Q: The site on the epoxyqueuosine reductase QueH combines a hydrophobic strand with helices and loops carrying both nonpolar and charged side chains. How does a nanobody cover the greasy parts without stranding polar groups away from water?

The target sequence is: MNEEYKGQKWLLHQCCGPCSMWPLDTLLHAGVDVTLLFFNPNIHPNMEWRRRMENASKAAAYYEIPLIVNPLCVPSAWRERANDGAGRCRFCYRVRLEHLAKVAHRLGIKYVSTTLLVSPWQNRDVLIEEGRRACEPYSIEFVPCDWRNGYRRGQQMAKEIGLYRQKYCGCILSLEASDFYEKIAREHDTLVLQDTLTRCDRSRLVSDGVFDEAVV

The starting nanobody is: QVQLVESGGGLVQAGGSLRLSCAASGFTISTYAMAWFRRAPGKEREFVAAIWRKSSLTFYTDSVKGRFTISRDHAKNTVSLQMNSLRPEDTAVYYCAALGLNILIGSEEFYDYWGQGTRVTVSA

This is the structural model for those sequences.
């Protein structure tokens, strides 16, 4: 980790609890002042979003890090993308990284990254491209951290503190295509969560601005 | 018994200032995220400002940023909203709210405790 980041404020997009463990551990040991953003409108149905948000909160609490939550959950926007193929992944990255940059700008934070960069299964080149594009209008640095070497260690850390580990990427289409659909539906029926609500089924989603509303 | 009590509302001319206060009893504000919401006549309640439980990390809705300041006093167990450069569109009932999760959020449905509100009227 570069010494120039010591003491600097970062806004870190948190895709889930387990995926944040290694990035957070790494950044904190480097002396970075981290704030998390949970913004994942791609997670469906609403019960899975609630489940993942609560576990992201547990990870944040474990490290005593502030967590900002935008509770948007929009299955209809992903269903509109059913025929986009590979373009759907780029859309999913773009929506989240554009919001990350806007929130960082509002907070006066100059450095951002995403816990998605811990995963060996994400398209790293597309993530970096979309992150840099999102940050350019604000003179914010998207830091292309490479945390992939710590993926397994991060998952073990998550297990040690009892975090939920997901079975699908998050979107309604990936759930319906998975071998886990019936099992996950049964789990959702029996979950007891804190009384949280989300704003599912926003009537419109536009990559250039739908998520501009201040939810903080 | 947990209670939040707002005070400091009233009538003020546009361009003026008011300071709202929220006294908490039955819990320690240092363990909660604290927020202000408001409800203008005929409108839904909307987020105004929040402050995270352990630090000076604060958030404001765009229409009040730069004019309003949220703060807390741990010794008095109070949270305050300093409202400067008031406008007629700031006219509303202002509510104090508290959240016991380790999150900062602008969505009212997540907040555990609410005050009964204090009315602010800004005349043209």
């Amino acid at each position: 980790m570069n010494e120039e980041y010591k003491g600097q404020k970062w806004l870190l997009h948190q895709c889930c609890g387990p995926c944040s463990m290694w990035p957070l551990d790494t950044l904190l040991h480097a002396g970075v002042d981290v704030t998390l953003l949970f913004f994942n409108p791609n997670i469906h149905p609403n019960m899975e979003w609630r489940r993942r948000m609560e576990n992201a909160s547990k990870a944040a609490a474990y490290y005593e890090i502030p967590l900002i939550v935008n509770p948007l959950c929009v299955p209809s926007a992903w269903r509109e993308r059913a025929n986009d193929g590979a373009g759907r992944c780029r859309f999913c990255y773009r929506v989240r990284l554009e919001h990350l940059a806007k929130v960082a700008h509002r907070l006066g934070i100059k450095y951002v990254s995403t816990t998605l960069l811990v995963s060996p299964w994400q398209n790293r080149d597309v993530l970096i491209e979309e992150g840099r594009r999102a940050c350019e209008p604000y003179s914010i640095e998207f830091v292309p951290c490479d945390w992939r070497n710590g993926y397994r260690r991060g998952q073990q850390m998550a297990k040690e503190i009892g975090l939920y580990r997901q079975k699908y990427c998050g979107c309604i289409l990936s759930l319906e295509a998975s071998d886990f659909y019936e099992k996950i539906a049964r789990e959702h029926d029996t979950l007891v969560l804190q009384d949280t609500l989300t704003r599912c089924d926003r009537s419109r989603l536009v990559s250039d601005g739908v998520f501009d509303e201040a939810v903080v | 018994q947990v209670q939040l009590v707002e005070s400091g509302g009233g009538l003020v001319q546009a361009g003026g200032s008011l300071r709202l206060s929220c006294a908490a009893s039955g819990f320690t504000i240092s363990t909660y995220a604290m927020a202000w919401f408001r409800r203008a006549p005929g409108k839904e309640r909307e987020f105004v400002a929040a402050i995270w439980r352990k630090s000076s990390l604060t958030f404001y809705t765009d229409s009040v940023k730069g004019r309003f300041t949220i703060s807390r006093d741990h010794a008095k167990n109070t949270v305050s909203l300093q409202m400067n450069s008031l406008r007629p569109e700031d006219t509303a009932v202002y509510y104090c709210a508290a959240l016991g999760l380790n999150i900062l959020i602008g969505s009212e449905e997540f907040y555990d405790y609410w005050g009964q509100g204090t009315r602010v009227t800004v005349s043209a």

A: In the starting model, binder L104 in CDR3 forms backbone hydrogen bonds with target strand residues L67 and V69, while nonpolar side chains from CDR2 and CDR3 settle around them. Binder D62, in the framework, forms a salt bridge with target R106. Numbering is sequential along each chain, not an antibody scheme. All structures and effects on binding here are computed predictions, not measurements.

Q: Taking the start as the current lead, can I order F59L with N102L and expect to keep binding?

A: No, predicted binding drops sharply. Binder F59 in CDR2 lies against target I68, L107 and V216, and binder N102 in CDR3 meets target A61. The variant has no reliable pose. Leucine may cover less of that nonpolar patch than the ring does, but either substitution could be responsible.

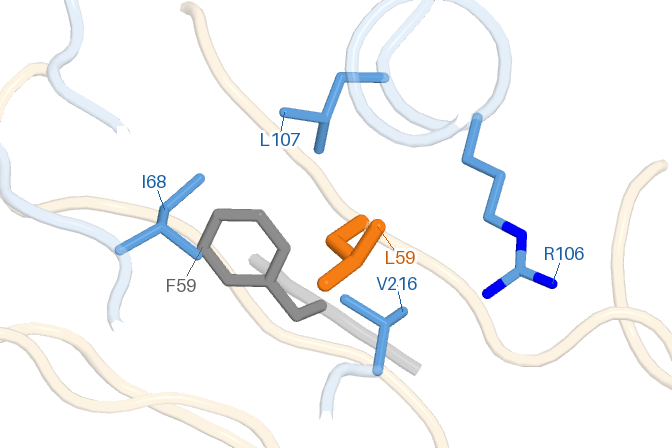
F59L beside target I68, R106, L107 and V216, with the old side chain gray, the new one orange and target residues blue. These views use one predicted model apiece and draw its polar contacts as dashes; the text counts only contacts that most of the models share.

Q: Hypothetically, would F110N make binding worse or better?

A: Far worse, by prediction. Binder F110 in CDR3 rests against target W49, P71, T196 and L197. A small polar amide is probably a poor replacement for a ring on this largely nonpolar surface, and the variant cannot be placed with confidence.

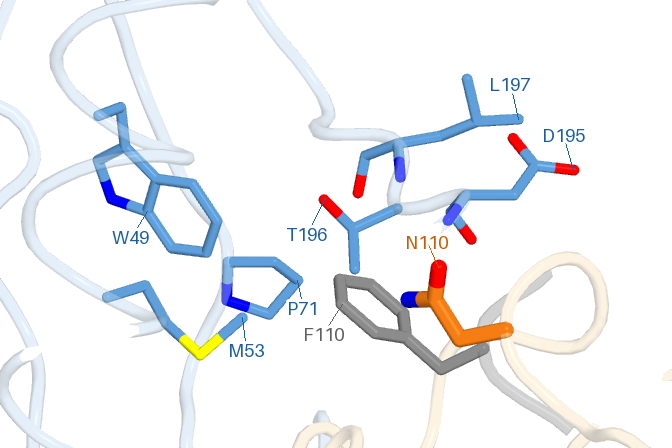
F110N laid onto the earlier pose, with target W49, P71, T196 and L197.

Q: Good or bad for binding: L104N?

A: Very bad in the predictions, with no dependable pose. Asparagine could in principle keep the backbone bonds from binder L104 to target L67 and V69. The loss suggests that the leucine side chain matters too, perhaps by shielding those bonds or shaping the loop.

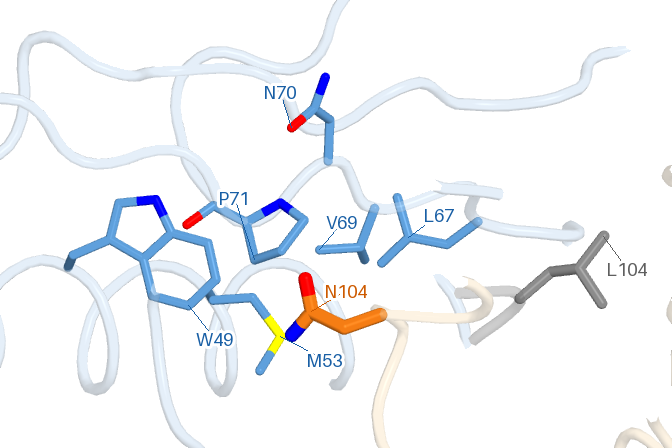
L104N overlaid on the earlier pose, near target M53, L67 and V69.

Q: What happens to affinity when W52Y is introduced?

A: Predicted affinity falls steeply. Binder W52 in CDR2 covers target loop residues I65 and P66. Tyrosine is aromatic too, but its smaller ring may cover them less well. No trustworthy pose emerges to check that.

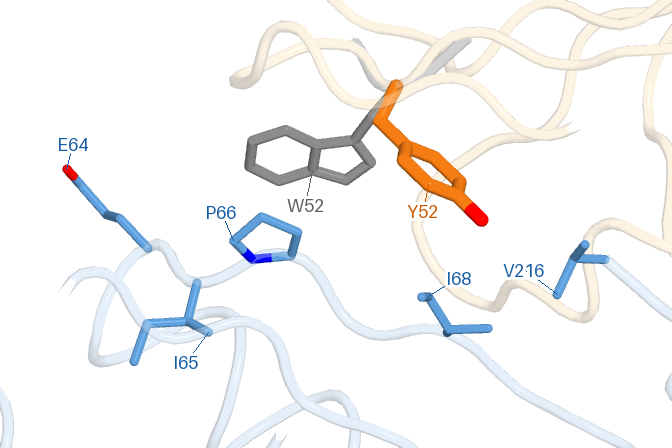
W52Y on the earlier pose, beside target E64, I65 and P66.

Q: Does the N102V variant bind more poorly than the current lead, or more strongly?

A: Much more poorly, the predictions say, so the start remains the current lead. Binder N102 touches target A61 on a helix, and with valine the binding mode is uncertain. Branching close to the backbone may disturb the loop, or the amide itself may matter.

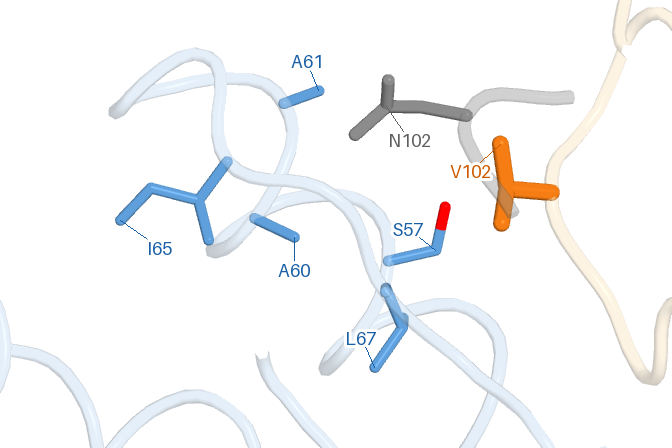
N102V superposed on the earlier pose, near target S57, A60 and A61.

Q: Can I order G106A and expect to keep binding?

A: Yes, binding is predicted to improve, and this becomes the current lead. Binder G106 in CDR3 only grazes target V216, alanine only grazes V215, and binder L101 loses its contact with target Q194. The contacts do not explain the gain, though alanine may make the loop less floppy.

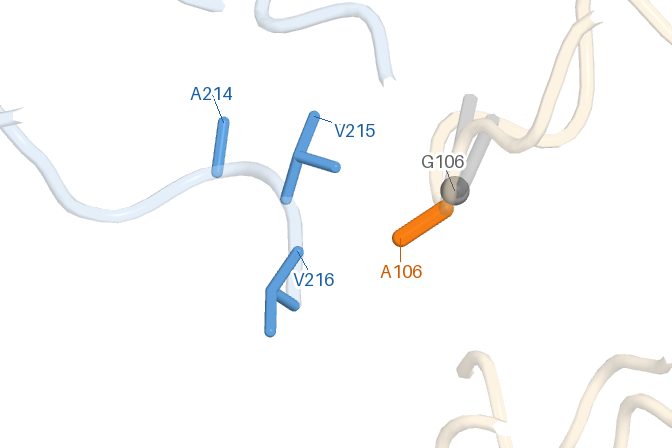
G106A with target A214, V215 and V216.

Q: Would I105L make the binder worse or better?

A: Worse, as modelled. Binder I105 in CDR3 spans target V69 and P71, whereas leucine reaches only V69. Binder L101 regains target Q194, apparently without compensating. Since these side chains are isomers, shape probably matters here.

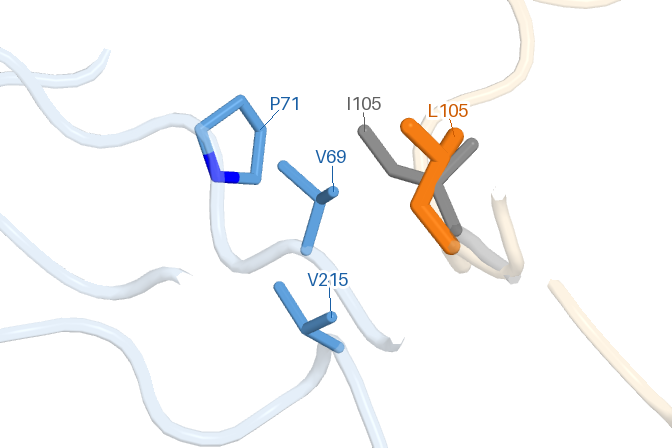
I105L with target V69, P71 and V215.

Q: Is W52L good or bad for binding?

A: Bad, in the computed ranking. In the current lead, binder W52 leans on target P66, and leucine keeps that contact. Elsewhere, binder L104 gains target V216 and binder L101 loses target L197. The cause is not obvious, but a broad, flat ring may suit the proline better.

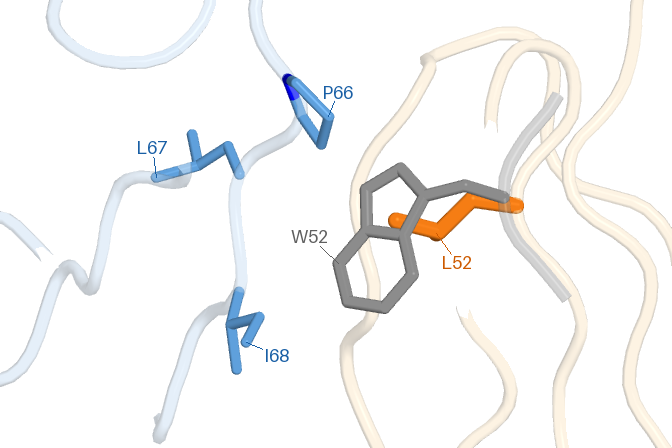
W52L beside target P66, L67 and I68.

Q: What does F110T do to affinity?

A: Computed affinity falls a long way. Binder F110 now contacts target W49, P71, T196, L197 and C200, while threonine merely brushes T196. Binder A106 settles against target V215, but binder E109 comes near target D201, a like charge. Lost nonpolar packing is the likely cost, perhaps compounded by repulsion.

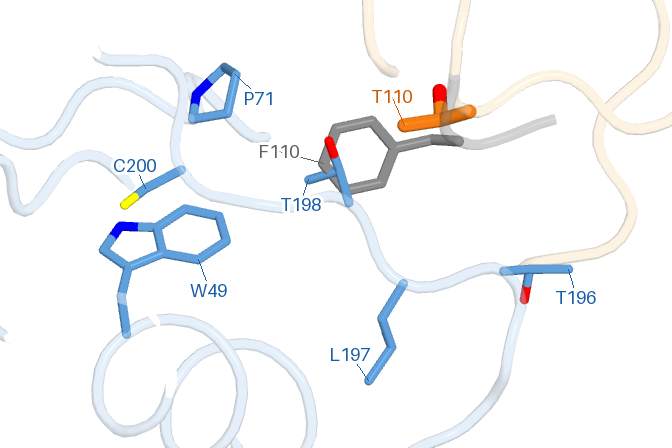
F110T among target W49, P71, T196, L197 and C200.

Q: Does a variant with A33D and L57T bind more poorly than the current lead, or more strongly?

A: More strongly, by prediction, so both join G106A in the current lead. Binder position 33 in CDR1 has no steady target contact before or after, and position 57 in CDR2 touches target P66 as either residue. The pose shifts: binder N102 gains a backbone hydrogen bond to target S57, while binder L101 and F110 lose target L197 and T196, respectively. The new seating may help, but neither substitution can be credited alone.

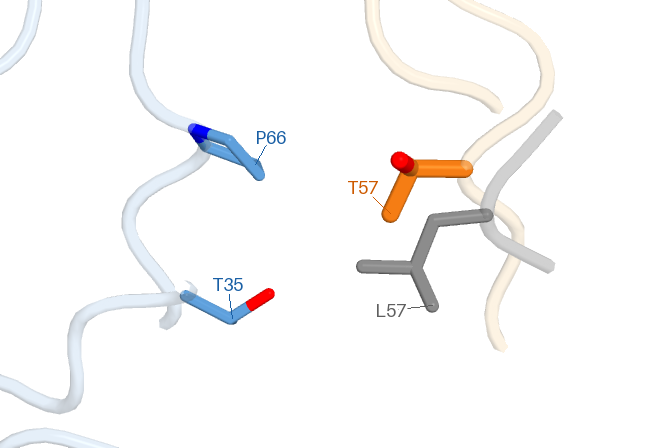
L57T with target T35 and P66.

Q: Can I order I105M without expecting to lose binding?

A: No, predicted binding drops greatly, and no convincing pose remains. Binder I105 sits on target V69 and P71. Methionine is nonpolar but longer and more flexible, and like leucine it lacks the branch next to the backbone that may make isoleucine fit.

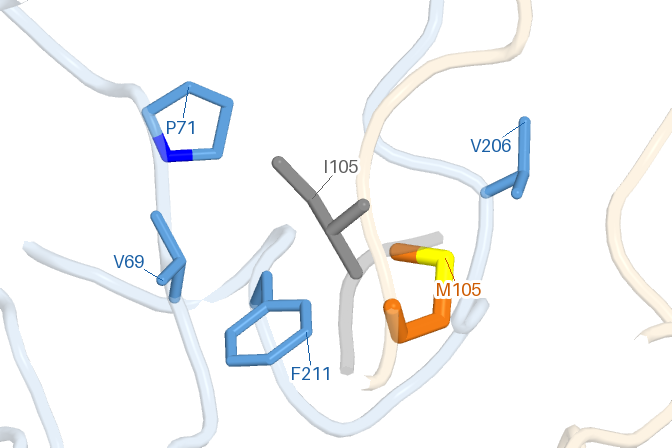
I105M laid onto the earlier pose, with target V69, P71, V206 and F211.

Q: Hypothetically, would L101H together with A106G be worse or better?

A: Far worse in the predictions, with the pose unresolved. Binder L101 in CDR3 now lies against target helix residues M53 and E54, while binder A106 has no steady contact. Histidine may spoil the helix packing and glycine may loosen the loop, but this pair cannot separate the effects.

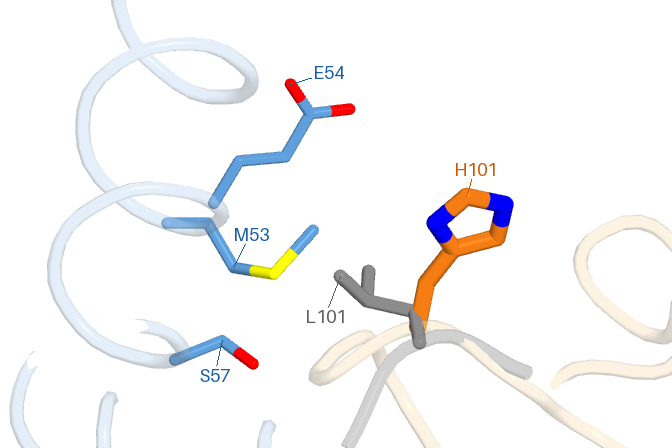
L101H overlaid on the earlier pose, beside target M53, E54 and S57.

Q: Good or bad for binding: L101H alone?

A: Very bad, as computed, and again without a reliable pose. Histidine is therefore enough to cause a large loss even with binder A106 retained. Its rigid, polar ring probably suits target M53 and the carbon chain of E54 less well than leucine does.

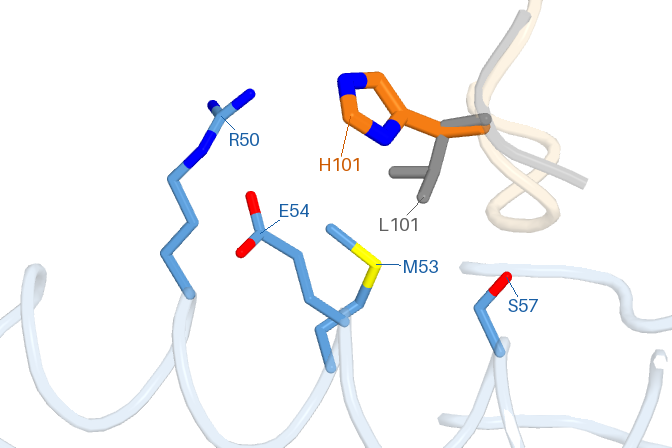
L101H on the earlier pose, with target R50, M53, E54 and S57.

Q: What happens to affinity with L104N and S107Y?

A: Predicted affinity falls heavily. In a shifted pose, binder N104 keeps leucine's contact with target I68 and backbone bond to V69, loses the bond to L67, and gains a hydrogen bond to target H99. Binder S107 in CDR3 only skims target P71, R204 and L205, whereas tyrosine lies against target H99, R106 and D208 and hydrogen bonds to D208.

Meanwhile, binder W52 loses target E64 and I65, and binder L101 loses target M53. The new contacts apparently fail to repay those lost. L104N alone is unfavorable in the starting design, but the share due to S107Y is unknown.

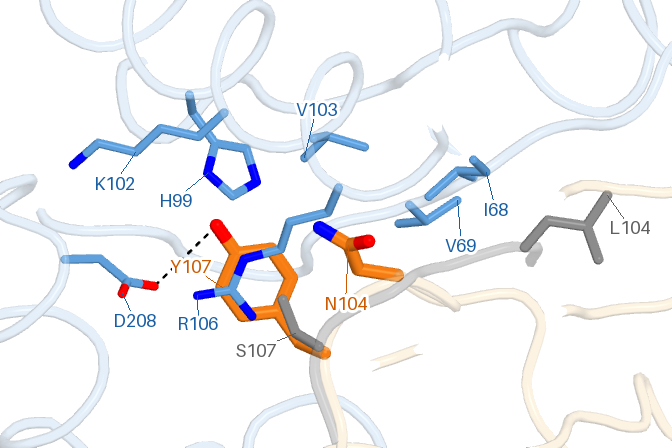
L104N and S107Y, with the old binder laid onto the new pose, near target I68, V69, H99, R106 and D208.

Q: Would the F110A variant bind more weakly or more strongly than the current lead?

A: Much more weakly, according to the predictions, which settle on no clear pose. Binder F110 here covers target W49, M53 and P71. Alanine is nonpolar yet fares badly, as asparagine and threonine do, suggesting that the common problem is loss of the large ring.

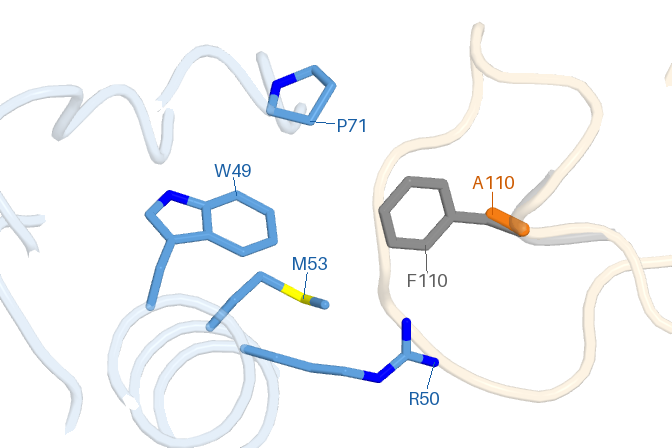
F110A superposed on the earlier pose, with target W49, R50, M53 and P71.

Q: Can I order W52F with A106L and expect to keep binding?

A: No, a large drop is predicted, and the placement is uncertain. Binder W52 stretches across target E64, I65 and P66, while binder A106 has no persistent partner. Phenylalanine may be too small, in keeping with the other replacements for tryptophan, or leucine may crowd the loop. Neither effect is isolated.

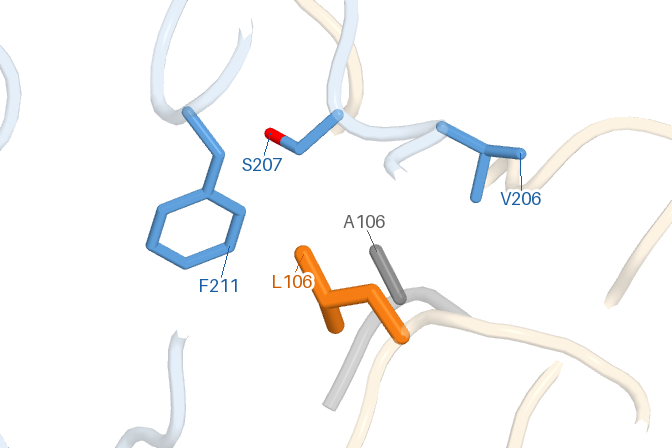
A106L laid onto the earlier pose, near target V206, S207 and F211.

Q: Would W52L plus L104R make binding worse or better?

A: Far worse, as modelled, with no secure pose, so the current lead stays. Leucine removes the ring covering target E64, I65 and P66, a substitution already unfavorable in an earlier lead. Arginine brings a long, charged side chain where binder L104 pairs with the strand and touches target I68. Both could contribute.

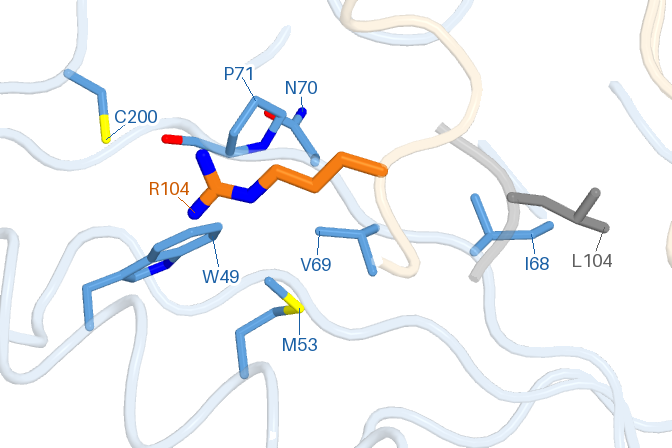
L104R overlaid on the earlier pose, among target W49, M53, I68, V69 and P71.

Q: Good or bad for binding: S55G?

A: Good, by prediction, and it is carried into the current lead. Binder position 55 in CDR2 makes no lasting target contact as serine or glycine, so contacts offer no explanation. Glycine might allow a more comfortable turn near binder W52.

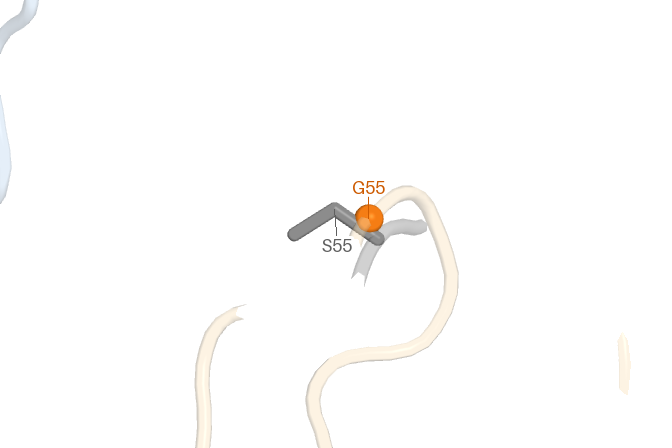
S55G, with no target residue close enough to be drawn.

Q: Which design ranks best overall?

A: The one carrying A33D, S55G, L57T and G106A. Its predicted binding is far better than that of the start, and its interface is modelled with confidence.

Its sequence is: QVQLVESGGGLVQAGGSLRLSCAASGFTISTYDMAWFRRAPGKEREFVAAIWRKGSTTFYTDSVKGRFTISRDHAKNTVSLQMNSLRPEDTAVYYCAALGLNILIASEEFYDYWGQGTRVTVSA

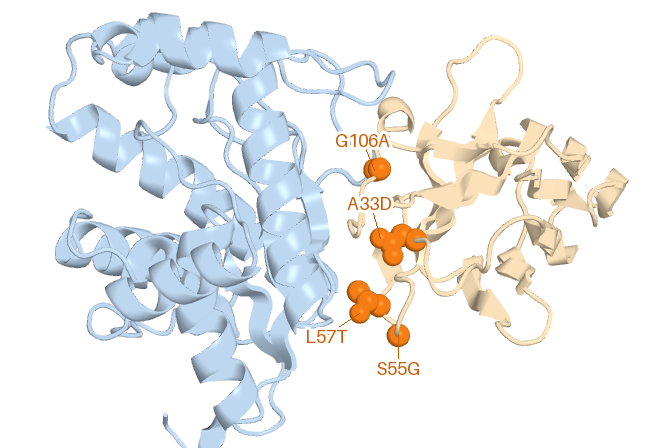
The whole final complex, with the target pale blue, the binder pale orange and side chains that differ from the start as orange spheres.

Q: What does this target want from a binder?

A: The predictions favor a CDR3 that pairs with the target strand and surrounds it with well-fitted nonpolar side chains. Binder L104 supplies the backbone bonds to target L67 and V69 and lies against I68. The binder does best with isoleucine at 105 over target V69 and P71, leucine at 101 against target M53, E54 and S57, and phenylalanine at 110 on target W49, M53 and P71. Asparagine is favored at binder 102, beside target S57 and A61, and tryptophan at binder 52, across target E64, I65 and P66.

Binder I103 adds nonpolar packing, and binder E44 and D62 form salt bridges with target R204 and R106, respectively, though no variant tests them. Around this core, the predictions favor alanine at binder 106, which ends up against target V206, glycine at binder 55, and binder D33 and T57 as a pair.

They disfavor shrinking the aromatic side chains at binder 52 and 110, putting polar groups at 101 or 104, and treating hydrophobic residues as interchangeable: even leucine for isoleucine at 105 lowers predicted binding.